The target is a TIGR04563 family protein from Myxococcota, possibly shown here as a single domain. The binder is an antibody Fv, the paired variable domains of a heavy and a light chain. Every structure and every outcome below was computed; nothing was measured at the bench, so whether any of these designs truly binds is unknown.

Target: MAGTDKRKQSLYFPEEMLKEIQEEANRQDRSLSWVVQQAWKIARDRIKSFPAVNDVTGDERQDPREEGRS
Starting design: VH: EVQLVESGGGLVQPGGSLRLSCAASEFTLSDYAMSWVRQAPGKGLEWVSVIYKGGNTLYADSVKGRFTISRDNSKNTLYLQMNSLRAEDTGVYYCARSLNSRFDYWGQGTLVTVSS VL: DIQMTQSPSSLSASVGDRVTITCQASQDIGAELNWYQQKPGKAPKLLIFDADDLQTGVPSRFSASGSGTDFTFTISSLQPEDIATYYCHQVYDPLTTFGQGTRLEIK

Structure prediction before any mutation:
């Protein structure tokens, strides 16, 4: 409350994904947060390359109805 | 209830060797990371070594090359082989169970005294 | 190595007092910090993990807060059985380290 450095957030995970994350945290003797942070570090460049709405470039088409699937 | 019981401490001269044991009950030792933590007389806690669930190990720089952590899953027992002992290795040695990097159960400790 | 500095090194307080101990990390460790209690002649006991989560069975008068480099541990109403040395413990680096300890005595 007083500080701006509190970085705790609640997240939903599908049950099997959470179980896998918990098992990996246990195997490496690490917190769940640490494992999720490593996963982001590994995936960040790929995730950042995902198209947003209207970022998708097909061939010559730029019709939003054809490109709205991202 | 979970119990950890250390043994094998004693008096040893500098350069000597000693093997500590930590018998675990009411849980399977190989399902957890296990650590040794020591405490010199009147001083704070110092982590020594860990063996992870998969068998990989890590050591504090102060003991690397001299100490070896291991376990015998058939006896549900953790070990610390201490070689080339120095006076600064004197202290109480605890084994601790690690759950996601927290030491949730500790043994009572065994005293190691390295003195000429 | 990540250095953990506790303050104060020792303190005396009366039963019923609010007691506060701080721990400062030499770098940002997120919330990867635990707190332990060690009574004289006994093994340490885990009180708090992940900076502010209370371990099962630990009385609610114990609490903690913080993230990054600055962490606080609080006993809301000191009891006679709380005579102990308290340690913070960073687990961000696998070469894990403890603070130097804070010895708490009852007046």
């Amino acid at each position: 409350m007083a500080g701006t450095d509190k970085r705790k957030q609640s997240l939903y995970f599908p049950e099997e994904m959470l179980k896998e994350i918990q098992e990996e945290a246990n195997r490496q003797d690490r917190s769940l947060s640490w494992v999720v942070q490593q996963a982001w570090k590994i995936a960040r460049d790929r995730i950042k390359s995902f198209p947003a709405v209207n970022d998708v470039t097909g061939d010559e088409r730029q019709d939003p109805r054809e490109e709205g699937r991202s | 209830e979970v119990q950890l019981v250390e043994s094998g401490g004693g008096l040893v001269q500098p350069g000597g060797s000693l093997r500590l044991s930590c018998a675990a009950s009411e849980f399977t030792l190989s399902d957890y990371a296990m650590s040794w933590v020591r405490q010199a007389p009147g001083k704070g806690l110092e982590w020594v070594s860990v063996i992870y669930k998969g068998g990989n190990t890590l050591y504090a720089d102060s003991v690397k090359g001299r100490f070896t952590i291991s376990r015998d899953n058939s006896k549900n027992t953790l070990y610390l082989q201490m070689n080339s002992l120095r006076a600064e290795d004197t202290g109480v040695y605890y084994c601790a169970r690690s759950l996601n990097s927290r030491f949730d159960y500790w043994g009572q400790g065994t005293l190691v005294t390295v003195s000429s | 190595d990540i250095q953990m500095t506790q303050s104060p090194s020792s303190l005396s307080a009366s039963v019923g007092d609010r007691v506060t101990i701080t721990c400062q990390a030499s770098q940002d460790i997120g919330a990867e910090l635990n707190w332990y209690q060690q009574k004289p002649g006994k093994a340490p006991k885990l009180l708090i993990f992940d900076a502010d989560d209370l371990q099962t069975g630990v009385p609610s008068r114990f609490s903690a807060s913080g993230s990054g480099t600055d962490f606080t541990f609080t006993i809301s109403s000191l009891q006679p059985e709380d005579i102990a040395t308290y340690y913070c413990h960073q687990v961000y680096d696998p070469l894990t380290t403890f603070g130097q300890g804070t010895r708490l005595e009852i007046k």

Residues are numbered sequentially along each chain. The site joined two helical stretches of the target, Asn26 to Gln28 and Ser33 to Lys41, with the loop between them, Asp29 to Ser31, and the flexible start of the chain, Ala2 to Lys6. It was polar and rich in charge, with one large aromatic residue, target Trp34. In the starting design, heavy Ser98, Asn100 and Ser101 hydrogen-bonded around target Asp29, while light Asp28, Asp52 and Asp53 formed salt bridges with target Arg7 and Lys8. Each candidate below was compared with the reference, the best design up to that point.

The first candidate carried three light-chain mutations: glutamate 32 to tyrosine in CDR-L1, and valine 91 to isoleucine and tyrosine 92 to tryptophan in CDR-L3. It was a far better predicted binder than the starting design. Light Glu32 had only hydrogen-bonded to target Ser31; light Tyr32 lay against target Trp34 and Gln37 and hydrogen-bonded to both. Light Trp92 covered target Trp34, Gln37, Gln38 and Lys41, whereas light Tyr92 had offered a single backbone hydrogen bond to target Arg30, a role light Ile91 took over. The binder also settled differently, giving up salt bridges to target Arg7 and Lys8. Added aromatic surface probably helped, but the three mutations cannot be ranked. All three were carried into the new reference.

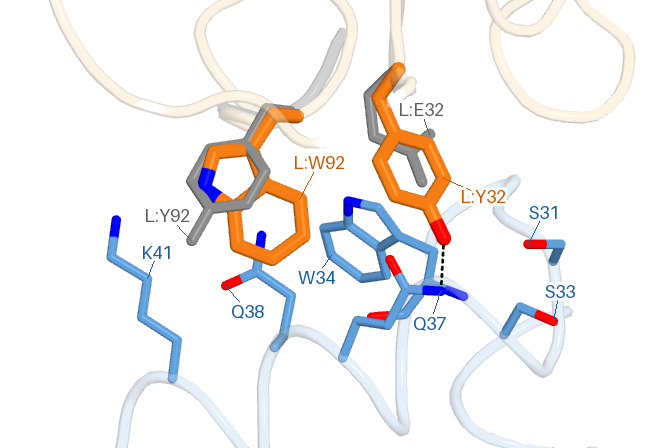
Light tyrosine 92 to tryptophan and glutamate 32 to tyrosine, with the old side chains in gray, the new ones in orange, and target residues including Trp34, Gln37 and Lys41 in blue. The close-ups each come from a single predicted structure, whose polar contacts are dashed; only those that persist from model to model count as bonds in the text.

The next candidate changed heavy serine 98 to threonine, in CDR-H3, and light leucine 54 to proline, in CDR-L2. The predicted effect was close to nil, and the reference stayed. Heavy Ser98 had hydrogen-bonded to target Asp29, and heavy Thr98 only grazed it; heavy Ser101 nearby also lost some of its contacts. Light residue 54 met no target residue in either form. The hydrogen bond from heavy Ser98 therefore seemed to contribute little to predicted binding.

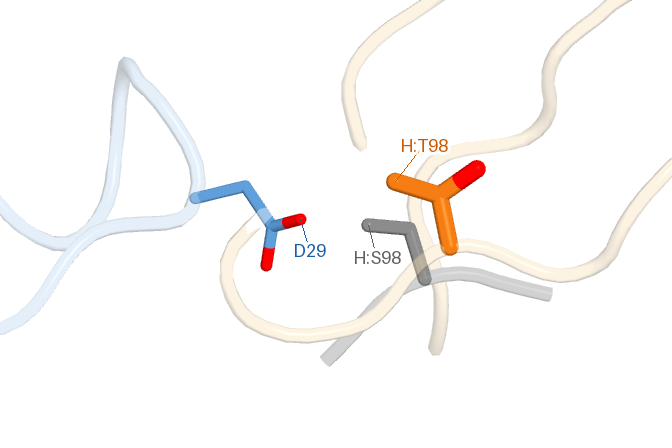
Heavy serine 98 to threonine, beside target Asp29.

Light aspartate 53 to glutamate, in CDR-L2, was then paired with light tryptophan 92 to tyrosine. This was a far poorer predicted binder, and neither mutation was kept. Light Glu53 gained a salt bridge with target Lys8, but light Tyr92 lost the broad contact with target Trp34, Gln37, Gln38 and Lys41, keeping only a backbone hydrogen bond to target Arg30. The smaller aromatic ring was the likelier cause, and the new salt bridge evidently did not make up for it.

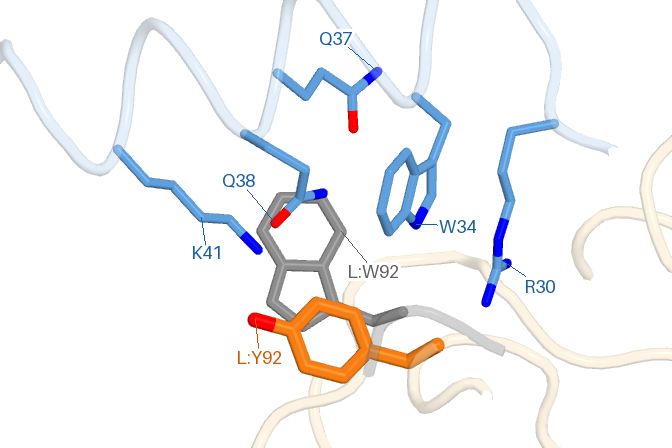
Light tryptophan 92 to tyrosine, with target Arg30, Trp34, Gln37, Gln38 and Lys41.

Heavy serine 101 to arginine, in CDR-H3, came with light leucine 54 to alanine. The pair was computed to be strongly unfavorable and was dropped. Heavy Ser101 had sat closely against target Asp29 and Arg30, hydrogen-bonding to both. With arginine there, the modelling gave no reliable placement of the antibody, so no new contacts can be read. A long, positively charged side chain may have been too bulky beside target Arg30, or repelled by it.

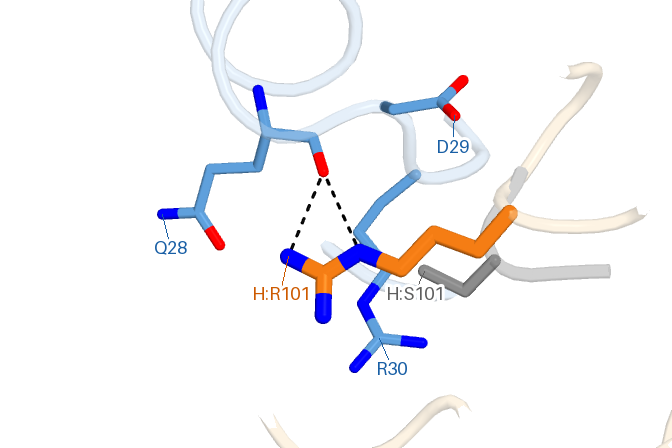
Heavy serine 101 to arginine, near target Gln28, Asp29 and Arg30.

Three mutations followed together: heavy tyrosine 52 to aspartate, in CDR-H2, light tyrosine 32 to threonine and light aspartate 53 to glutamine. The predicted effect was negative and large, so the reference stood. Heavy Tyr52 had rested on target Gln28 and Asp29, and light Tyr32 on target Trp34 and Gln37. Both aromatic rings were removed at once, and heavy Asp52 put a negative charge near target Asp29. The complex was not confidently placed, and the shares of blame cannot be separated.

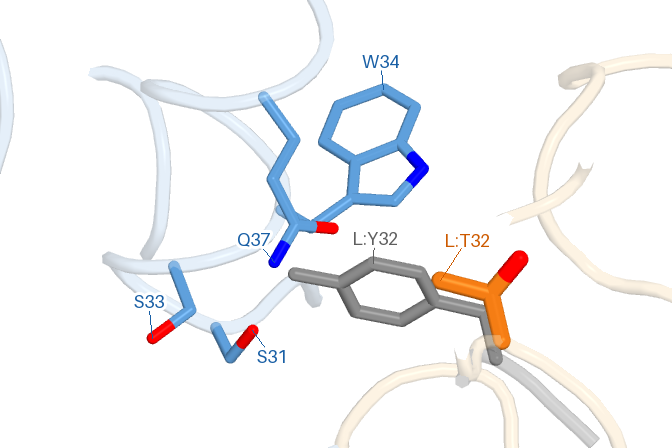
Light tyrosine 32 to threonine, with target Ser31, Ser33, Trp34 and Gln37.

Light aspartate 53 to glutamate returned, this time beside light proline 94 to arginine, in CDR-L3. The candidate was on a par with the reference as a predicted binder, and the reference was retained. Light Arg94 still lay against target Trp34, as light Pro94 had, and light residue 53 touched nothing steadily. Because glutamate 53 was tolerated here, the loss of light Trp92 looked more clearly responsible for the earlier failure of that pairing.

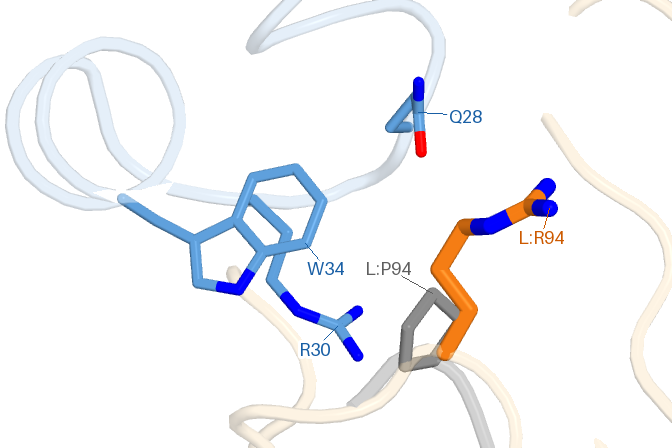
Light proline 94 to arginine, near target Gln28, Arg30 and Trp34.

Heavy tyrosine 52 to threonine was joined to light tyrosine 32 to isoleucine. Together they made a far poorer predicted binder, and the reference was unchanged. Again the two tyrosines, one over target Gln28 and Asp29 and the other over target Trp34 and Gln37, were lost together, and no dependable arrangement emerged. Neither replacement carried a charge, so charge repulsion was not needed to explain the result; missing aromatic surface was a plausible reason.

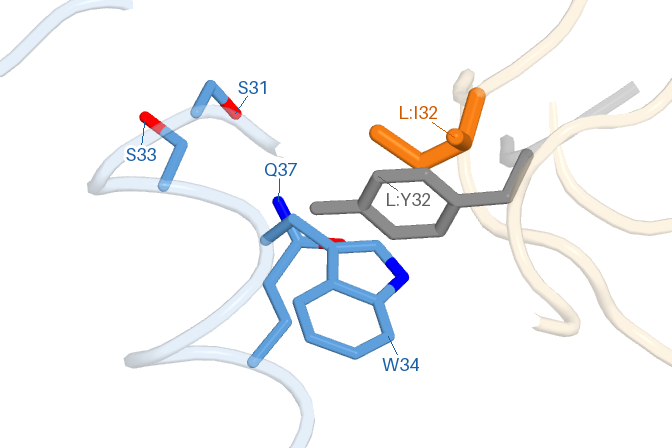
Light tyrosine 32 to isoleucine, beside target Ser31, Ser33, Trp34 and Gln37.

The same light tyrosine 32 to isoleucine was next combined with heavy lysine 53 to methionine, in CDR-H2, and light proline 94 to isoleucine. The candidate was computed to be highly unfavorable, and nothing was adopted. Light Ile32 still covered target Trp34 and Gln37 but could not make the tyrosine's side-chain hydrogen bonds. Heavy Met53 lost the hydrogen bond to target Asn26, and light Ile94 moved off target Trp34. Greasy side chains thus replaced polar contacts at two positions, though the damage cannot be assigned to either.

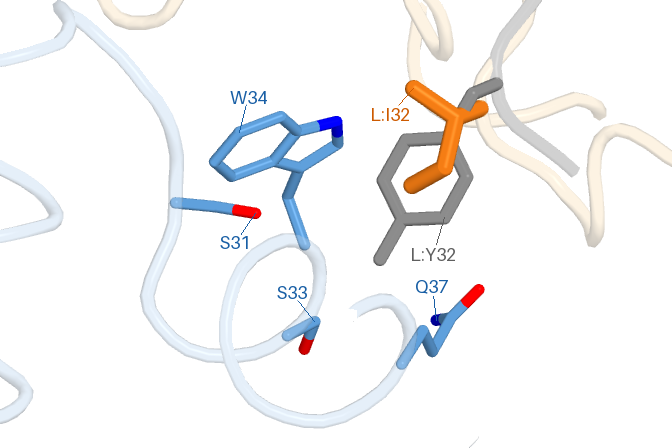
Light tyrosine 32 to isoleucine in a second candidate, with target Ser31, Ser33, Trp34 and Gln37.

Heavy serine 101 to asparagine was tested with two CDR-L2 mutations, light aspartate 52 to asparagine and light leucine 54 to lysine. Predicted binding was essentially unchanged, and the reference remained. Heavy Asn101 kept its hydrogen bonds with target Asp29 and its packing on target Arg30, losing only the hydrogen bond to Arg30. The two light-chain positions had no steady partner before or after. A modest, uncharged side chain evidently fitted at heavy 101.

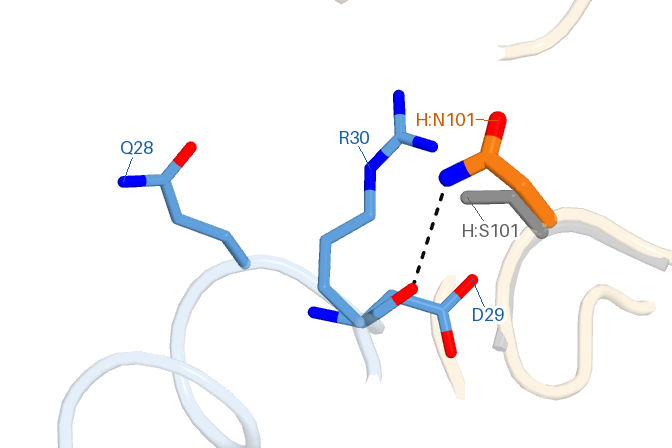
Heavy serine 101 to asparagine, near target Gln28, Asp29 and Arg30.

Heavy serine 98 to tyrosine, light aspartate 50 to glutamate, in CDR-L2, and light tryptophan 92 to tyrosine were made together. This was a far poorer predicted binder, and the reference held. The antibody could not be placed with confidence, so the contacts do not show why. Light tyrosine 92 had already appeared in a failed candidate, which made it a suspect, but the bulkier heavy Tyr98 beside target Asp29 may have contributed.

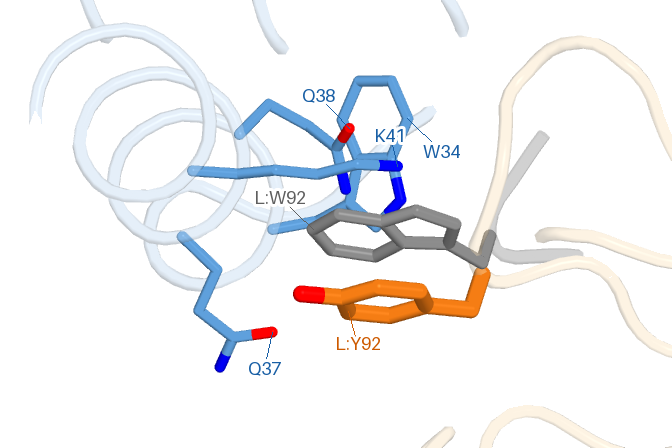
Light tryptophan 92 to tyrosine in a second candidate, with target Trp34, Gln37, Gln38 and Lys41.

Heavy serine 98 to glycine and light aspartate 53 to proline formed the following candidate. It was about equal to the reference in predicted binding, so the reference was kept. Heavy Gly98 has no side chain to hydrogen-bond to target Asp29, yet the prediction hardly moved, as with threonine. Light residue 53 made no steady contact in either form.

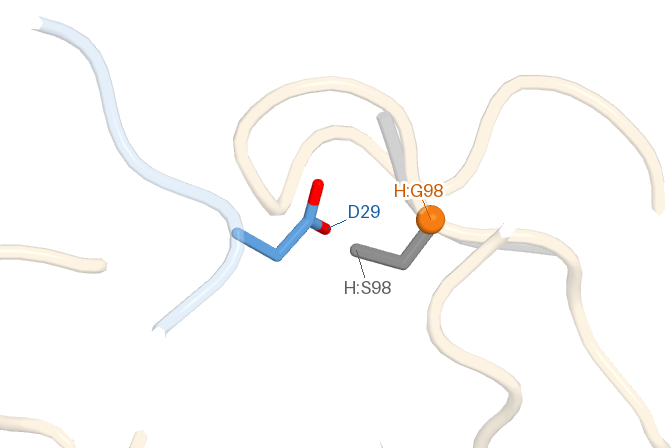
Heavy serine 98 to glycine, beside target Asp29.

Two heavy-chain mutations came next: asparagine 56 to aspartate, in CDR-H2, and serine 101 to alanine. The candidate was a better predicted binder and became the new reference, carrying both forward. Heavy Asn56 had only skimmed target Arg27; heavy Asp56 formed a salt bridge with it, a natural match of opposite charges. Heavy Ala101 gave up its side-chain hydrogen bonds but kept the backbone ones to target Asp29 and the packing on target Arg30. Heavy Lys53 also came to rest on target Asn26. The new salt bridge was the likeliest source of the gain, although neither mutation was tested alone.

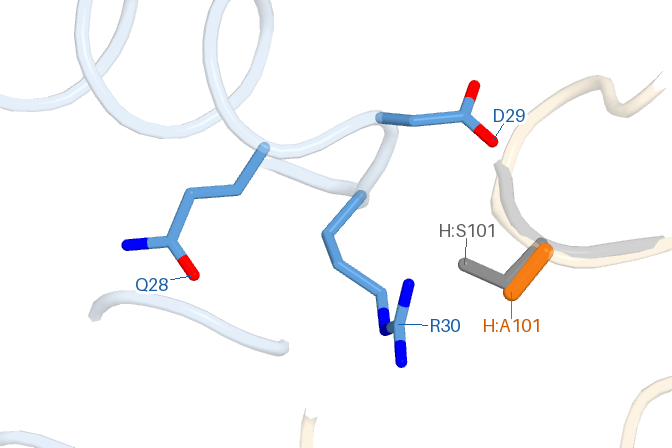
Heavy serine 101 to alanine, with target Gln28, Asp29 and Arg30.

From this reference, heavy tyrosine 52 to asparagine was combined with heavy leucine 99 to asparagine and heavy alanine 101 to aspartate, both in CDR-H3. The predicted effect was strongly negative, and all three were discarded. Heavy Asn52 moved to target Arg27, leaving Gln28 and Asp29. Heavy Asp101 won a salt bridge with target Arg30 but placed its negative charge close to that of target Asp29. Repulsion there and the lost tyrosine were both plausible causes.

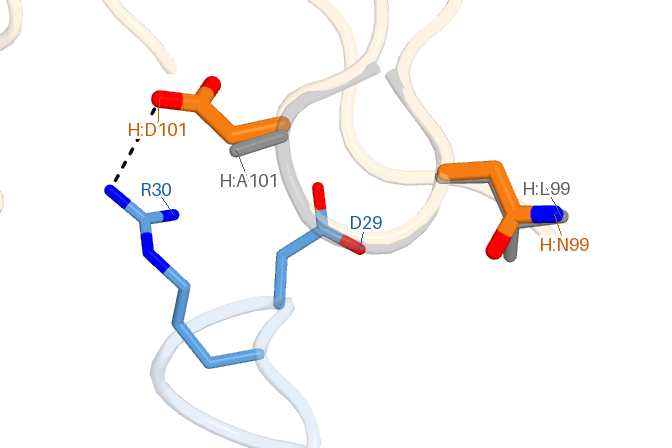
Heavy alanine 101 to aspartate and leucine 99 to asparagine, near target Asp29 and Arg30.

Heavy lysine 53 to alanine was paired with light tyrosine 32 to glutamate, the starting residue at that position. The result was a far poorer predicted binder, and the reference stayed in place. Heavy Ala53 no longer reached target Asn26, and light Glu32 went back to hydrogen-bonding with target Ser31, leaving target Trp34 and Gln37. Salt bridges to target Arg7 and Lys8 reappeared, while the one from heavy Asp56 to target Arg27 vanished. The regained charge pairs apparently could not offset the lost contacts.

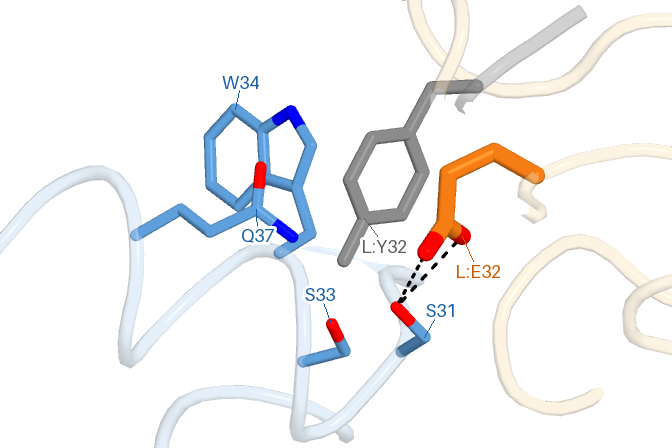
Light tyrosine 32 to glutamate, with target Ser31, Ser33, Trp34 and Gln37.

Another candidate held heavy serine 98 to threonine, light aspartate 53 to valine and light tryptophan 92 to valine. It was a poorer predicted binder, and the reference was not replaced. Light Val92 kept a backbone hydrogen bond to target Trp34 but lost the wide packing across target Trp34, Gln37, Gln38 and Lys41. As heavy Thr98 had earlier been tolerated, the small side chain at light 92 was the likelier weakness, with light Val53 not excluded.

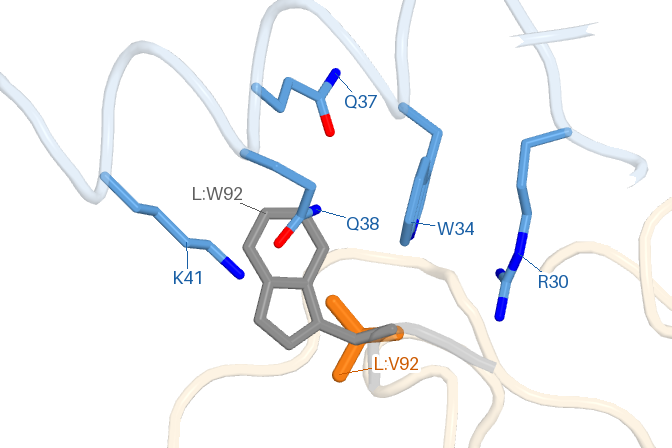
Light tryptophan 92 to valine, with target Arg30, Trp34, Gln37, Gln38 and Lys41.

Light tyrosine 32 and light tryptophan 92 were then both mutated to glutamate. The change was computed to be very unfavorable, and neither glutamate was kept. Light Glu92 formed a salt bridge with target Lys41, and light Glu32 still leaned on target Trp34, but the antibody shifted and most of the aromatic contact was gone. One charge pair seemed a poor exchange for two aromatic side chains.

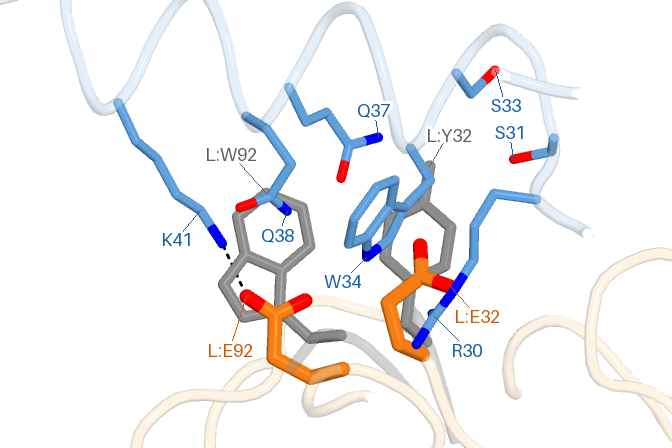
Light tryptophan 92 to glutamate and tyrosine 32 to glutamate, near target residues including Ser31, Trp34, Gln37 and Lys41.

Heavy lysine 53 to histidine, heavy asparagine 100 to threonine, in CDR-H3, and light proline 94 to aspartate were made at once. The predicted effect was negative, and the reference stood. Heavy Thr100 preserved the contacts with target Asp29 and Arg30, so the weakness more likely lay elsewhere: heavy His53 lost its hydrogen bond to target Asn26, and light Asp94 left target Trp34.

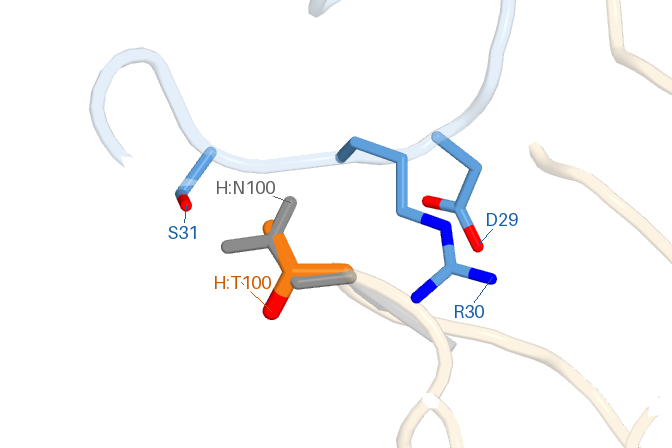
Heavy asparagine 100 to threonine, with target Asp29, Arg30 and Ser31.

Heavy asparagine 100 to tyrosine was accompanied by light aspartate 52 to glycine. Predicted binding was much the same, and the reference was left as it was. Heavy Tyr100 kept the backbone hydrogen bond to target Asp29 and added contact with target Ser31, while light Gly52 gave up a salt bridge with target Lys6. A small gain and a small loss may have cancelled, though the two were not separated.

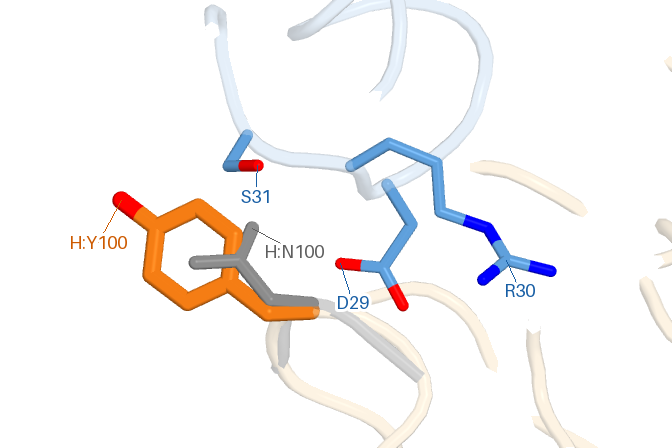
Heavy asparagine 100 to tyrosine, near target Asp29, Arg30 and Ser31.

The best design overall was therefore the reference set by heavy aspartate 56 and heavy alanine 101, together with light tyrosine 32, isoleucine 91 and tryptophan 92. It was a far better predicted binder than the starting design.

Best design: VH: EVQLVESGGGLVQPGGSLRLSCAASEFTLSDYAMSWVRQAPGKGLEWVSVIYKGGDTLYADSVKGRFTISRDNSKNTLYLQMNSLRAEDTGVYYCARSLNARFDYWGQGTLVTVSS VL: DIQMTQSPSSLSASVGDRVTITCQASQDIGAYLNWYQQKPGKAPKLLIFDADDLQTGVPSRFSASGSGTDFTFTISSLQPEDIATYYCHQIWDPLTTFGQGTRLEIK

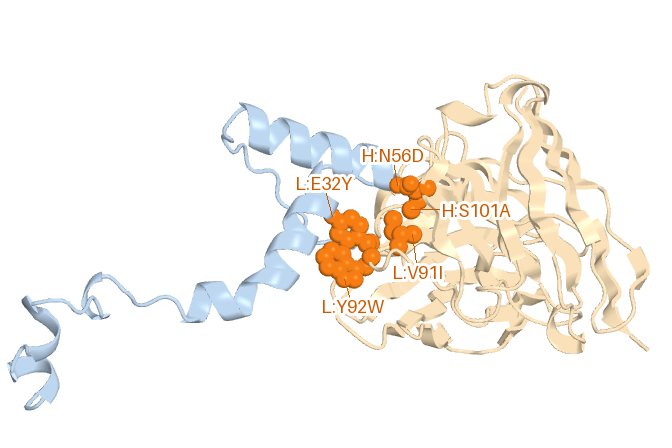
The whole complex, with the target in pale blue, the antibody in pale orange, and the side chains that differ from the starting design as orange spheres.

For this target, the predictions favored large aromatic side chains from the light chain over target Trp34, Gln37, Gln38 and Lys41. Tryptophan at light 92 was best there: tyrosine, valine and glutamate all appeared in poorer candidates. Tyrosine at light 32 combined aromatic surface with hydrogen bonds, and threonine, isoleucine and glutamate all accompanied large losses. On the heavy chain, tyrosine 52 covered target Gln28 and Asp29, and no replacement tried there did well. These replacements were always made alongside others, so the pattern is stronger than any single case.

Around the target's charged loop, the predictions favored a small, uncharged residue at heavy 101, where serine, asparagine and alanine fitted but arginine and aspartate came with large losses. Aspartate at heavy 56 suited target Arg27, and lysine at heavy 53 suited target Asn26, though neither was isolated. Heavy 98 tolerated threonine and glycine, heavy 100 accepted tyrosine, and light 52 and 54 were forgiving. Light 94 accepted arginine, while isoleucine and aspartate there occurred only in poorer candidates. What the predictions advised against was trading aromatic contact for an isolated salt bridge, or setting another negative charge beside target Asp29.